A glutamine on a helix near the C-terminus of arsenate reductase from Alteromonadaceae offers a binder both an amide for hydrogen bonding and a short aliphatic stem to lean on. This enzyme is the target, and the binder is a nanobody. All structures and outcomes here are computed by structure prediction, and none is measured in an assay.

The target sequence is: MSALRLYHNPRCSKSRQTLALLEQNNITVTPILYLQTGLTESEVLRLKKKLGVTSLLSMMRPKEAEFAAQKLTKASDEAALLAGLLAAPKLLERPILETEDAAAIGRPPEQVLAIIDQG

The starting nanobody is: QVQLQESGGGLVQAGDSLRLSCAASGRIEDYNLMGWFRQAPGKEREFVAASGKINLYADSVKGRFTISRNNAKNTVYLQMNSLKPEDTAVYYCVALRFRRGGGRHSGNEDWYWGQGTQVTVSS

Numbering runs sequentially along each chain, without an antibody scheme, and mutations always refer to the nanobody. Initially, its CDR3 rests on that glutamine, target Gln111, while CDR2 and the framework cover target Leu21, Gln24, Asn25, Glu110 and Leu113. Each mutant is built on, and compared with, the best design so far, the incumbent.

The first mutant combines Leu33 to Val in CDR1 with Gly103 to Leu in CDR3, and its predicted affinity comes out behind. Both original residues only graze the target, yet the mutant cannot be placed with confidence, and neither mutation can be singled out.

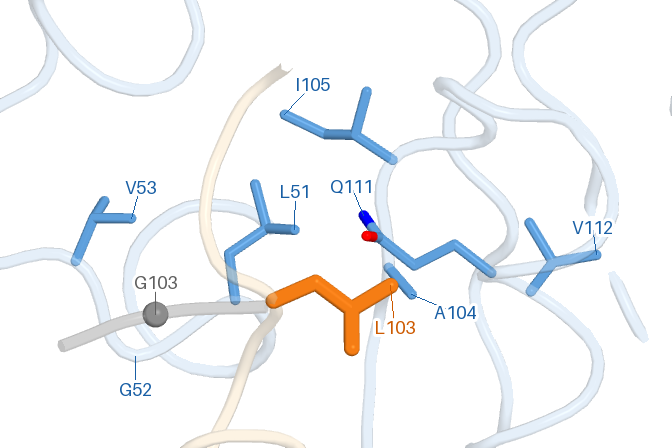
Gly103 to Leu, overlaid on the incumbent's pose near target Leu51, Gly52 and Val53, with old side chains gray, new ones orange and target residues blue. These views use one predicted model apiece and draw its polar contacts as dashes; some don't hold up in repeat predictions, and the text doesn't count them.

Following Gly102 to Pro, Ser106 to Gly and Glu109 to Gly, all in CDR3, the nanobody is predicted to bind far more tightly. The pose shifts. Pro102 finds no steady partner, and position 106 gives up its hydrogen bond to target Arg107, but the backbone of Gly109 now bonds to target Gln111. Binder Trp111 also bonds to that glutamine and gains contact with target Glu110, while binder Phe98 reaches target Ile115. The flexible glycines may let the loop settle around the helix, although the credit belongs to the set. This mutant becomes the incumbent.

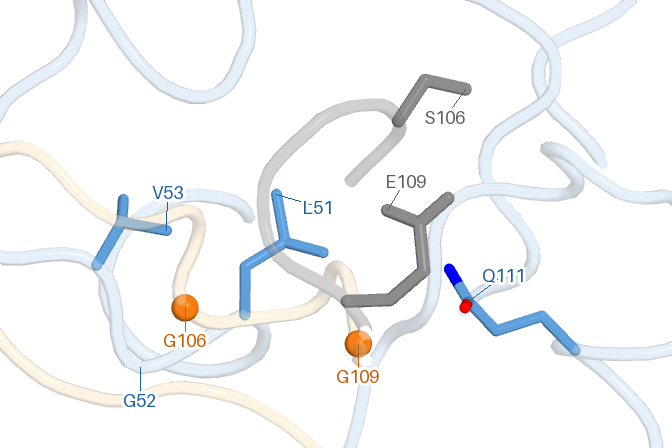
Ser106 to Gly and Glu109 to Gly near target Leu51, Gly52 and Gln111, with the old binder overlaid on the new pose.

Ala50 to Trp in CDR2, with His105 to Asn and Gly107 to Asn in CDR3, is predicted to be strongly unfavorable. No reliable pose emerges. Ala50 lies close to target Leu113 and the Gly107 backbone bonds to target Gln111, so added bulk at either position could be responsible.

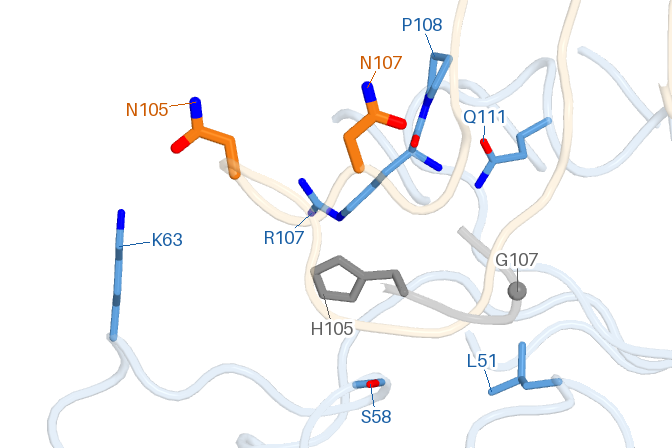
His105 to Asn and Gly107 to Asn, overlaid on the incumbent's pose near target Ser58, Arg107 and Gln111.

With Phe98 to Tyr and Asn108 to Arg in CDR3, computed affinity falls far behind. Tyr98 bonds to the backbone of target Ala103 but loses the phenylalanine's contact with target Gln111. Arg108, replacing a loosely engaged residue, forms a salt bridge with target Glu93 and bonds to the backbone of target Ser58. New polar contacts evidently do not guarantee a gain.

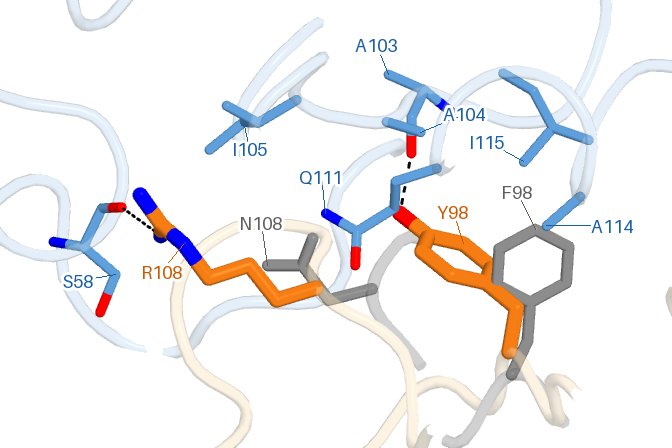
Phe98 to Tyr and Asn108 to Arg near target Ser58, Ala103 and Gln111, with the old binder overlaid on the new pose.

After Phe98 to Tyr alone, binding is expected to be much weaker. The ring still lies against target Ala104, Gln111, Ala114 and Ile115, and the bond to target Ala103 recurs, but the pose shifts and binder Leu33 loses target Ala114. Accommodating a hydroxyl in this largely nonpolar patch may cost more than its hydrogen bond returns.

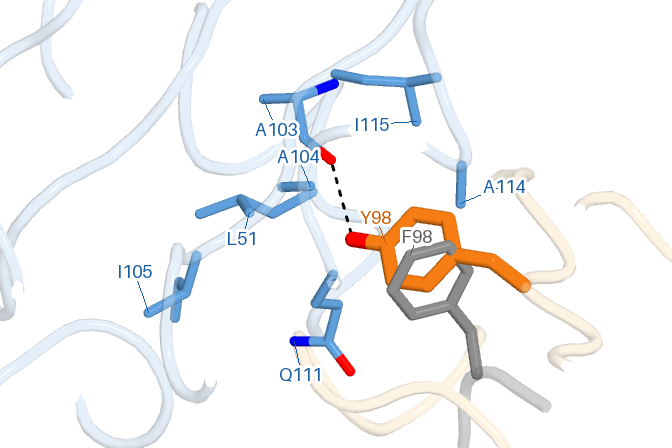
Phe98 to Tyr among target Ala103, Ala104, Gln111, Ala114 and Ile115.

For Leu33 to Asn, Ile54 to Leu and Gly106 to Asn, spread across the three CDRs, the prediction is strongly unfavorable. Asn33 trades packing on target Ala114 for a hydrogen bond to its backbone. Leu54 moves from target Ile116 to Ile27 and makes a backbone bond to target Asp117, while Asn106 remains peripheral. Binder Trp111 loses target Glu110. Making position 33 polar is a plausible cause, but it is not isolated.

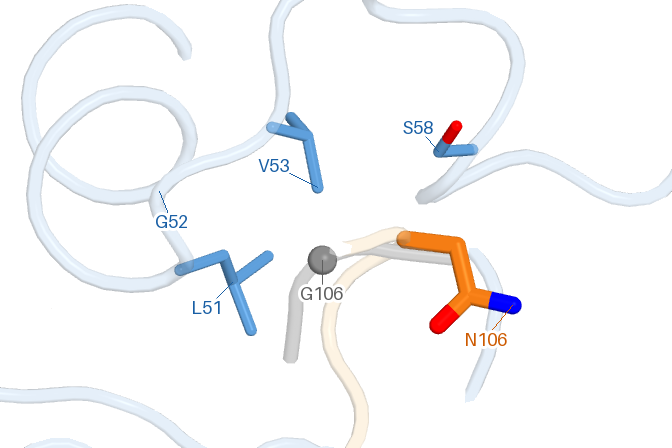
Gly106 to Asn near target Leu51, Gly52, Val53 and Ser58.

Pairing Phe98 to Tyr with Gly103 to Ser leaves predicted affinity far below the incumbent's. Neither glycine nor serine holds a steady contact at position 103. The tyrosine behaves as it does alone: it bonds to target Ala103, the pose shifts, and binder Leu33 leaves target Ala114.

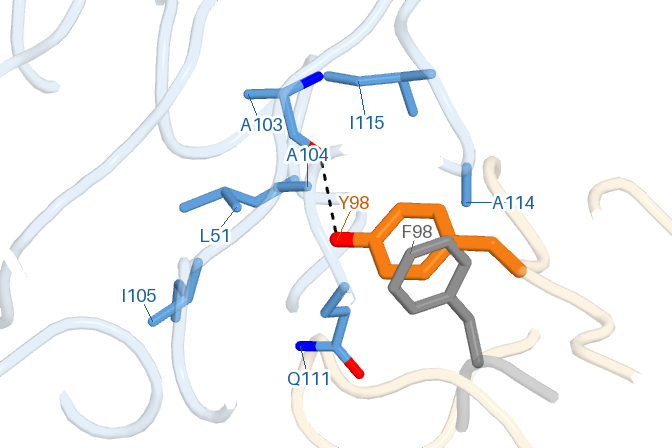
Phe98 to Tyr beside target Ala103, Gln111 and Ile115.

Following Asn32 to His, Ile54 to Pro and Phe98 to Tyr, the modelled binding is much weaker. The pose is uncertain. Asn32 only brushes target Ala114, whereas Ile54 lies on target Ile116 and Asp117, where proline might distort CDR2. The tyrosine is already costly by itself, so the other mutations cannot be judged.

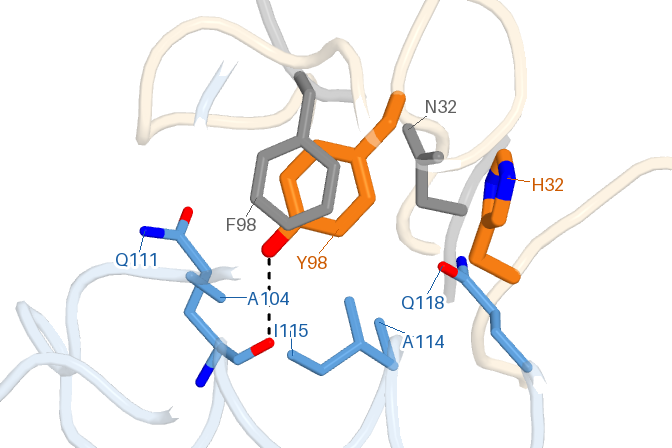
Phe98 to Tyr and Asn32 to His near target Gln111, Ala114, Ile115 and Gln118.

Gly107 to Tyr, evaluated alone, is predicted to be very unfavorable. The backbone bond to target Gln111 survives, and the ring adds packing on target Ser58 and Ile105. The contacts therefore do not explain the loss, though a large side chain may strain this part of CDR3.

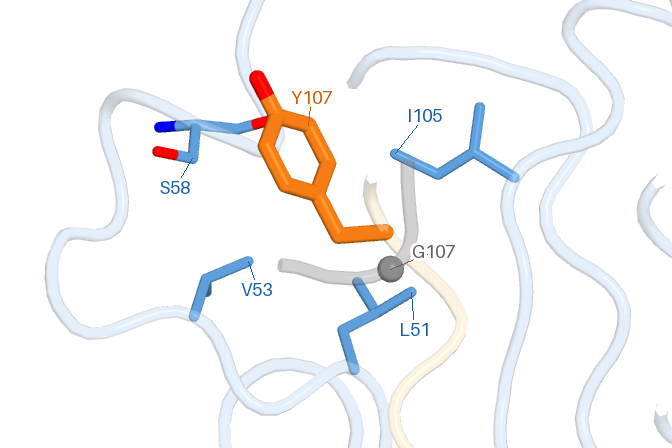
Gly107 to Tyr beside target Ser58 and Ile105.

The computed affinity of the mutant carrying Leu96 to Tyr and Trp111 to Ala, both in CDR3, comes out far behind. No convincing complex forms. Both original residues press on target Gln111, and the tryptophan also bonds to it and covers target Pro108 and Glu110, a reach that alanine cannot match.

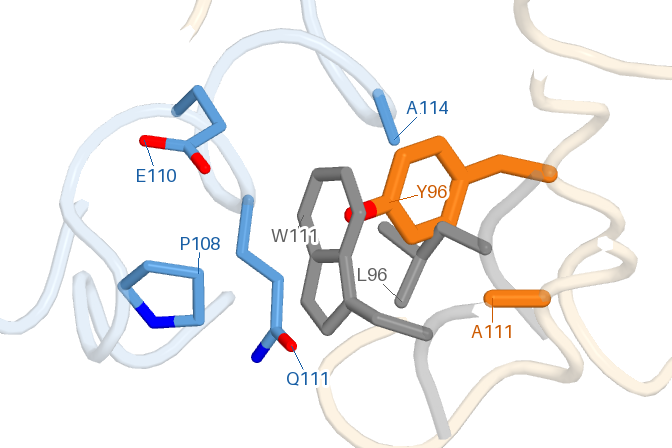
Leu96 to Tyr and Trp111 to Ala near target Pro108, Glu110 and Gln111.

With Phe98 to Ala and Trp111 to Met, the nanobody is expected to bind far less tightly. Its placement is again unreliable. These mutations remove the aromatic rings flanking target Gln111, and methionine cannot donate the indole's hydrogen bond, but their separate costs are unknown.

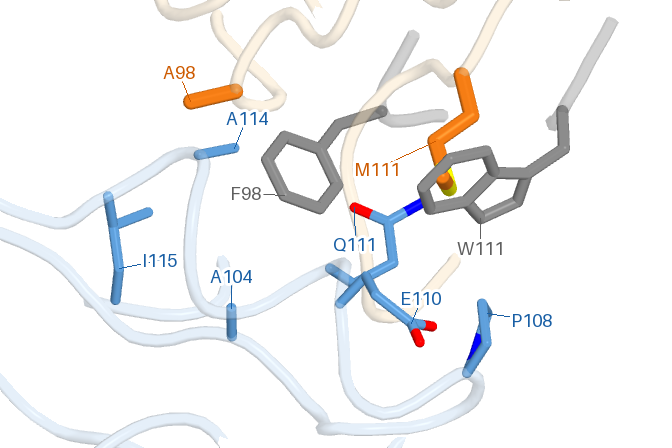
Trp111 to Met and Phe98 to Ala near target Pro108, Gln111, Ala114 and Ile115.

Asn108 to Phe is predicted to be neutral. The ring settles on target Val53 and Ser58, where asparagine only skims target Ser58, Ile105 and Gln111. This position appears to tolerate bulk without benefiting, and the incumbent stands.

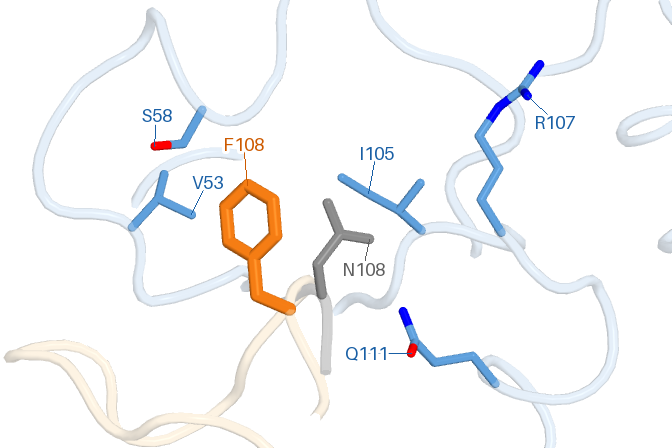
Asn108 to Phe beside target Val53 and Ser58.

Leu33 to Val by itself puts predicted affinity far behind. Valine touches target Leu113 and Ala114 just as leucine does, so the contacts give no explanation. The shorter, β-branched side chain perhaps fills the space less well.

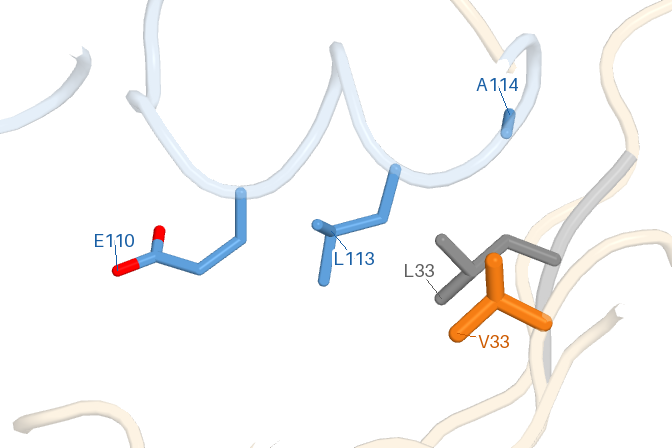
Leu33 to Val near target Glu110, Leu113 and Ala114.

After Leu96 to Asp, binding is predicted to weaken sharply. The model finds no dependable pose. Leucine rests on target Gln111, and a short carboxylate in its place probably loses that packing while paying to shed water.

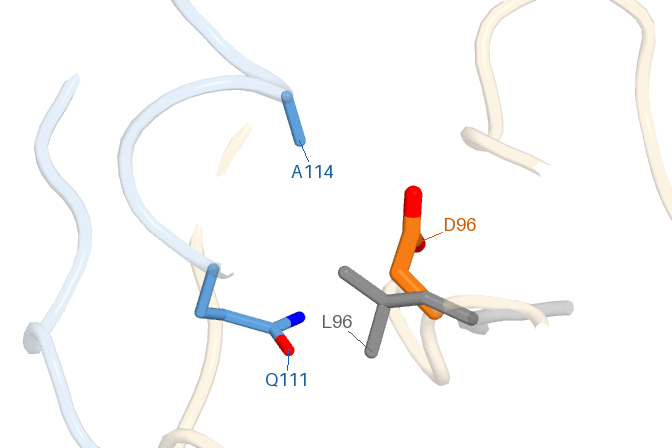
Leu96 to Asp near target Gln111 and Ala114.

For Gly52 to Ala in CDR2, the computed effect on binding is favorable. Glycine has no steady contact, whereas the new methyl group meets target Ala114, probably filling a small nonpolar gap. The mutant becomes the incumbent.

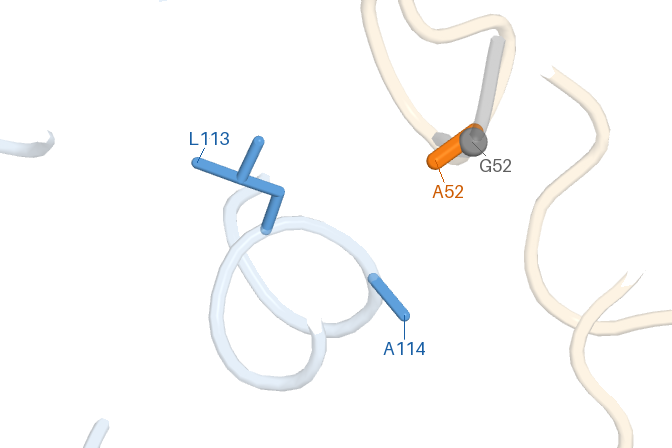
Gly52 to Ala beside target Leu113 and Ala114.

With Gly101 to Asp and Gly107 to Ser in CDR3, predicted affinity comes out about even. Position 101 stays marginal. In this incumbent, Gly107 pairs backbone to backbone with target Ala103 and Ile105. Serine loses those bonds, and binder Gly109 loses its bond to target Gln111. New packing of binder Ile54 on target Ile116 and binder His105 on target Pro62 may compensate. Neither mutation is kept.

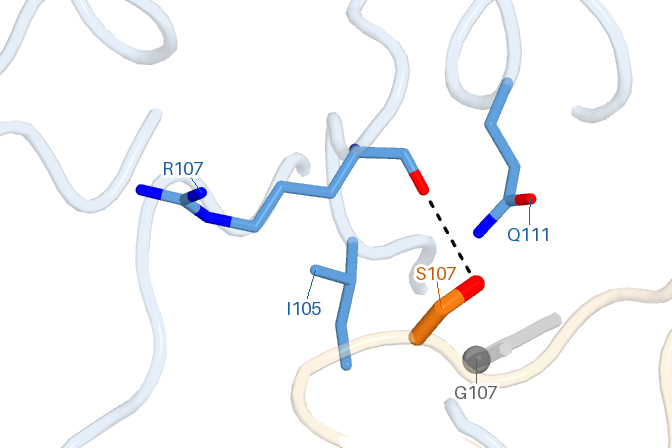
Gly107 to Ser near target Ile105, Arg107 and Gln111, with the old binder overlaid on the new pose.

Following Leu56 to Phe in CDR2 and Leu96 to Met in CDR3, the nanobody is predicted to bind more tightly. Phe56 retains target Asn25 and Leu113 and extends to Ile27 and Ile116, while Met96 preserves the contact with target Gln111. Binder Leu33 loses target Leu113. The ring's wider hydrophobic coverage is a likely reason for the gain, although neither mutation is tested alone. Both are kept.

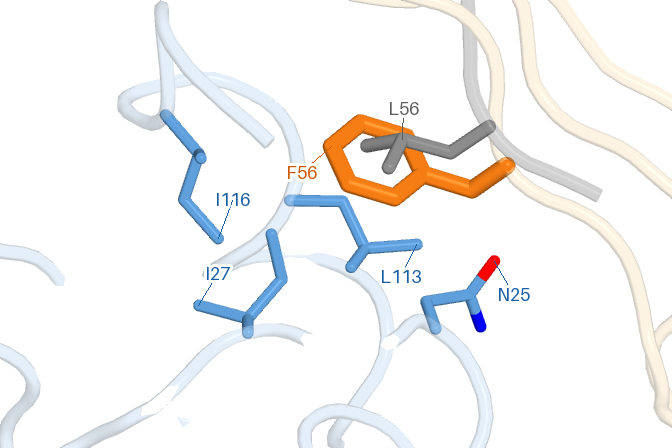
Leu56 to Phe among target Asn25, Ile27, Leu113 and Ile116.

This incumbent is the best design overall, with a confidently modelled interface and far better predicted binding than the start. It carries Ala52, Phe56, Met96, Pro102, Gly106 and Gly109.

Its sequence is: QVQLQESGGGLVQAGDSLRLSCAASGRIEDYNLMGWFRQAPGKEREFVAASAKINFYADSVKGRFTISRNNAKNTVYLQMNSLKPEDTAVYYCVAMRFRRGPGRHGGNGDWYWGQGTQVTVSS

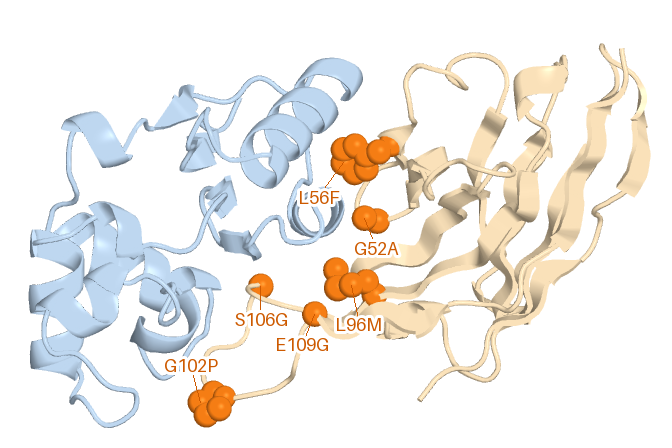
The final complex, with the target pale blue, the binder pale orange and side chains that differ from the start as orange spheres.

The predictions favor a binder that encloses target Gln111, with Phe98, Trp111 and leucine or methionine at position 96 packed against it. Hydrogen bonds come from binder Trp111, Asn108 and the backbones of Gly107 and Gly109, with Gly107 also pairing with the target strand at Ala103 and Ile105. The neighboring nonpolar surface suits closely fitted hydrophobic side chains: Leu33 and a small Ala52 near target Ala114, and Phe56 across target Ile27, Leu113 and Ile116. Framework Phe37 and Phe47 cover target Glu110 from the first design to the final one. The predictions disfavor a hydroxyl on the ring at position 98, aspartate at 96, valine at 33, tyrosine at 107 and the joint removal of the Phe98 and Trp111 rings. Extra hydrogen bonds or peripheral contacts are not in themselves enough to improve predicted binding.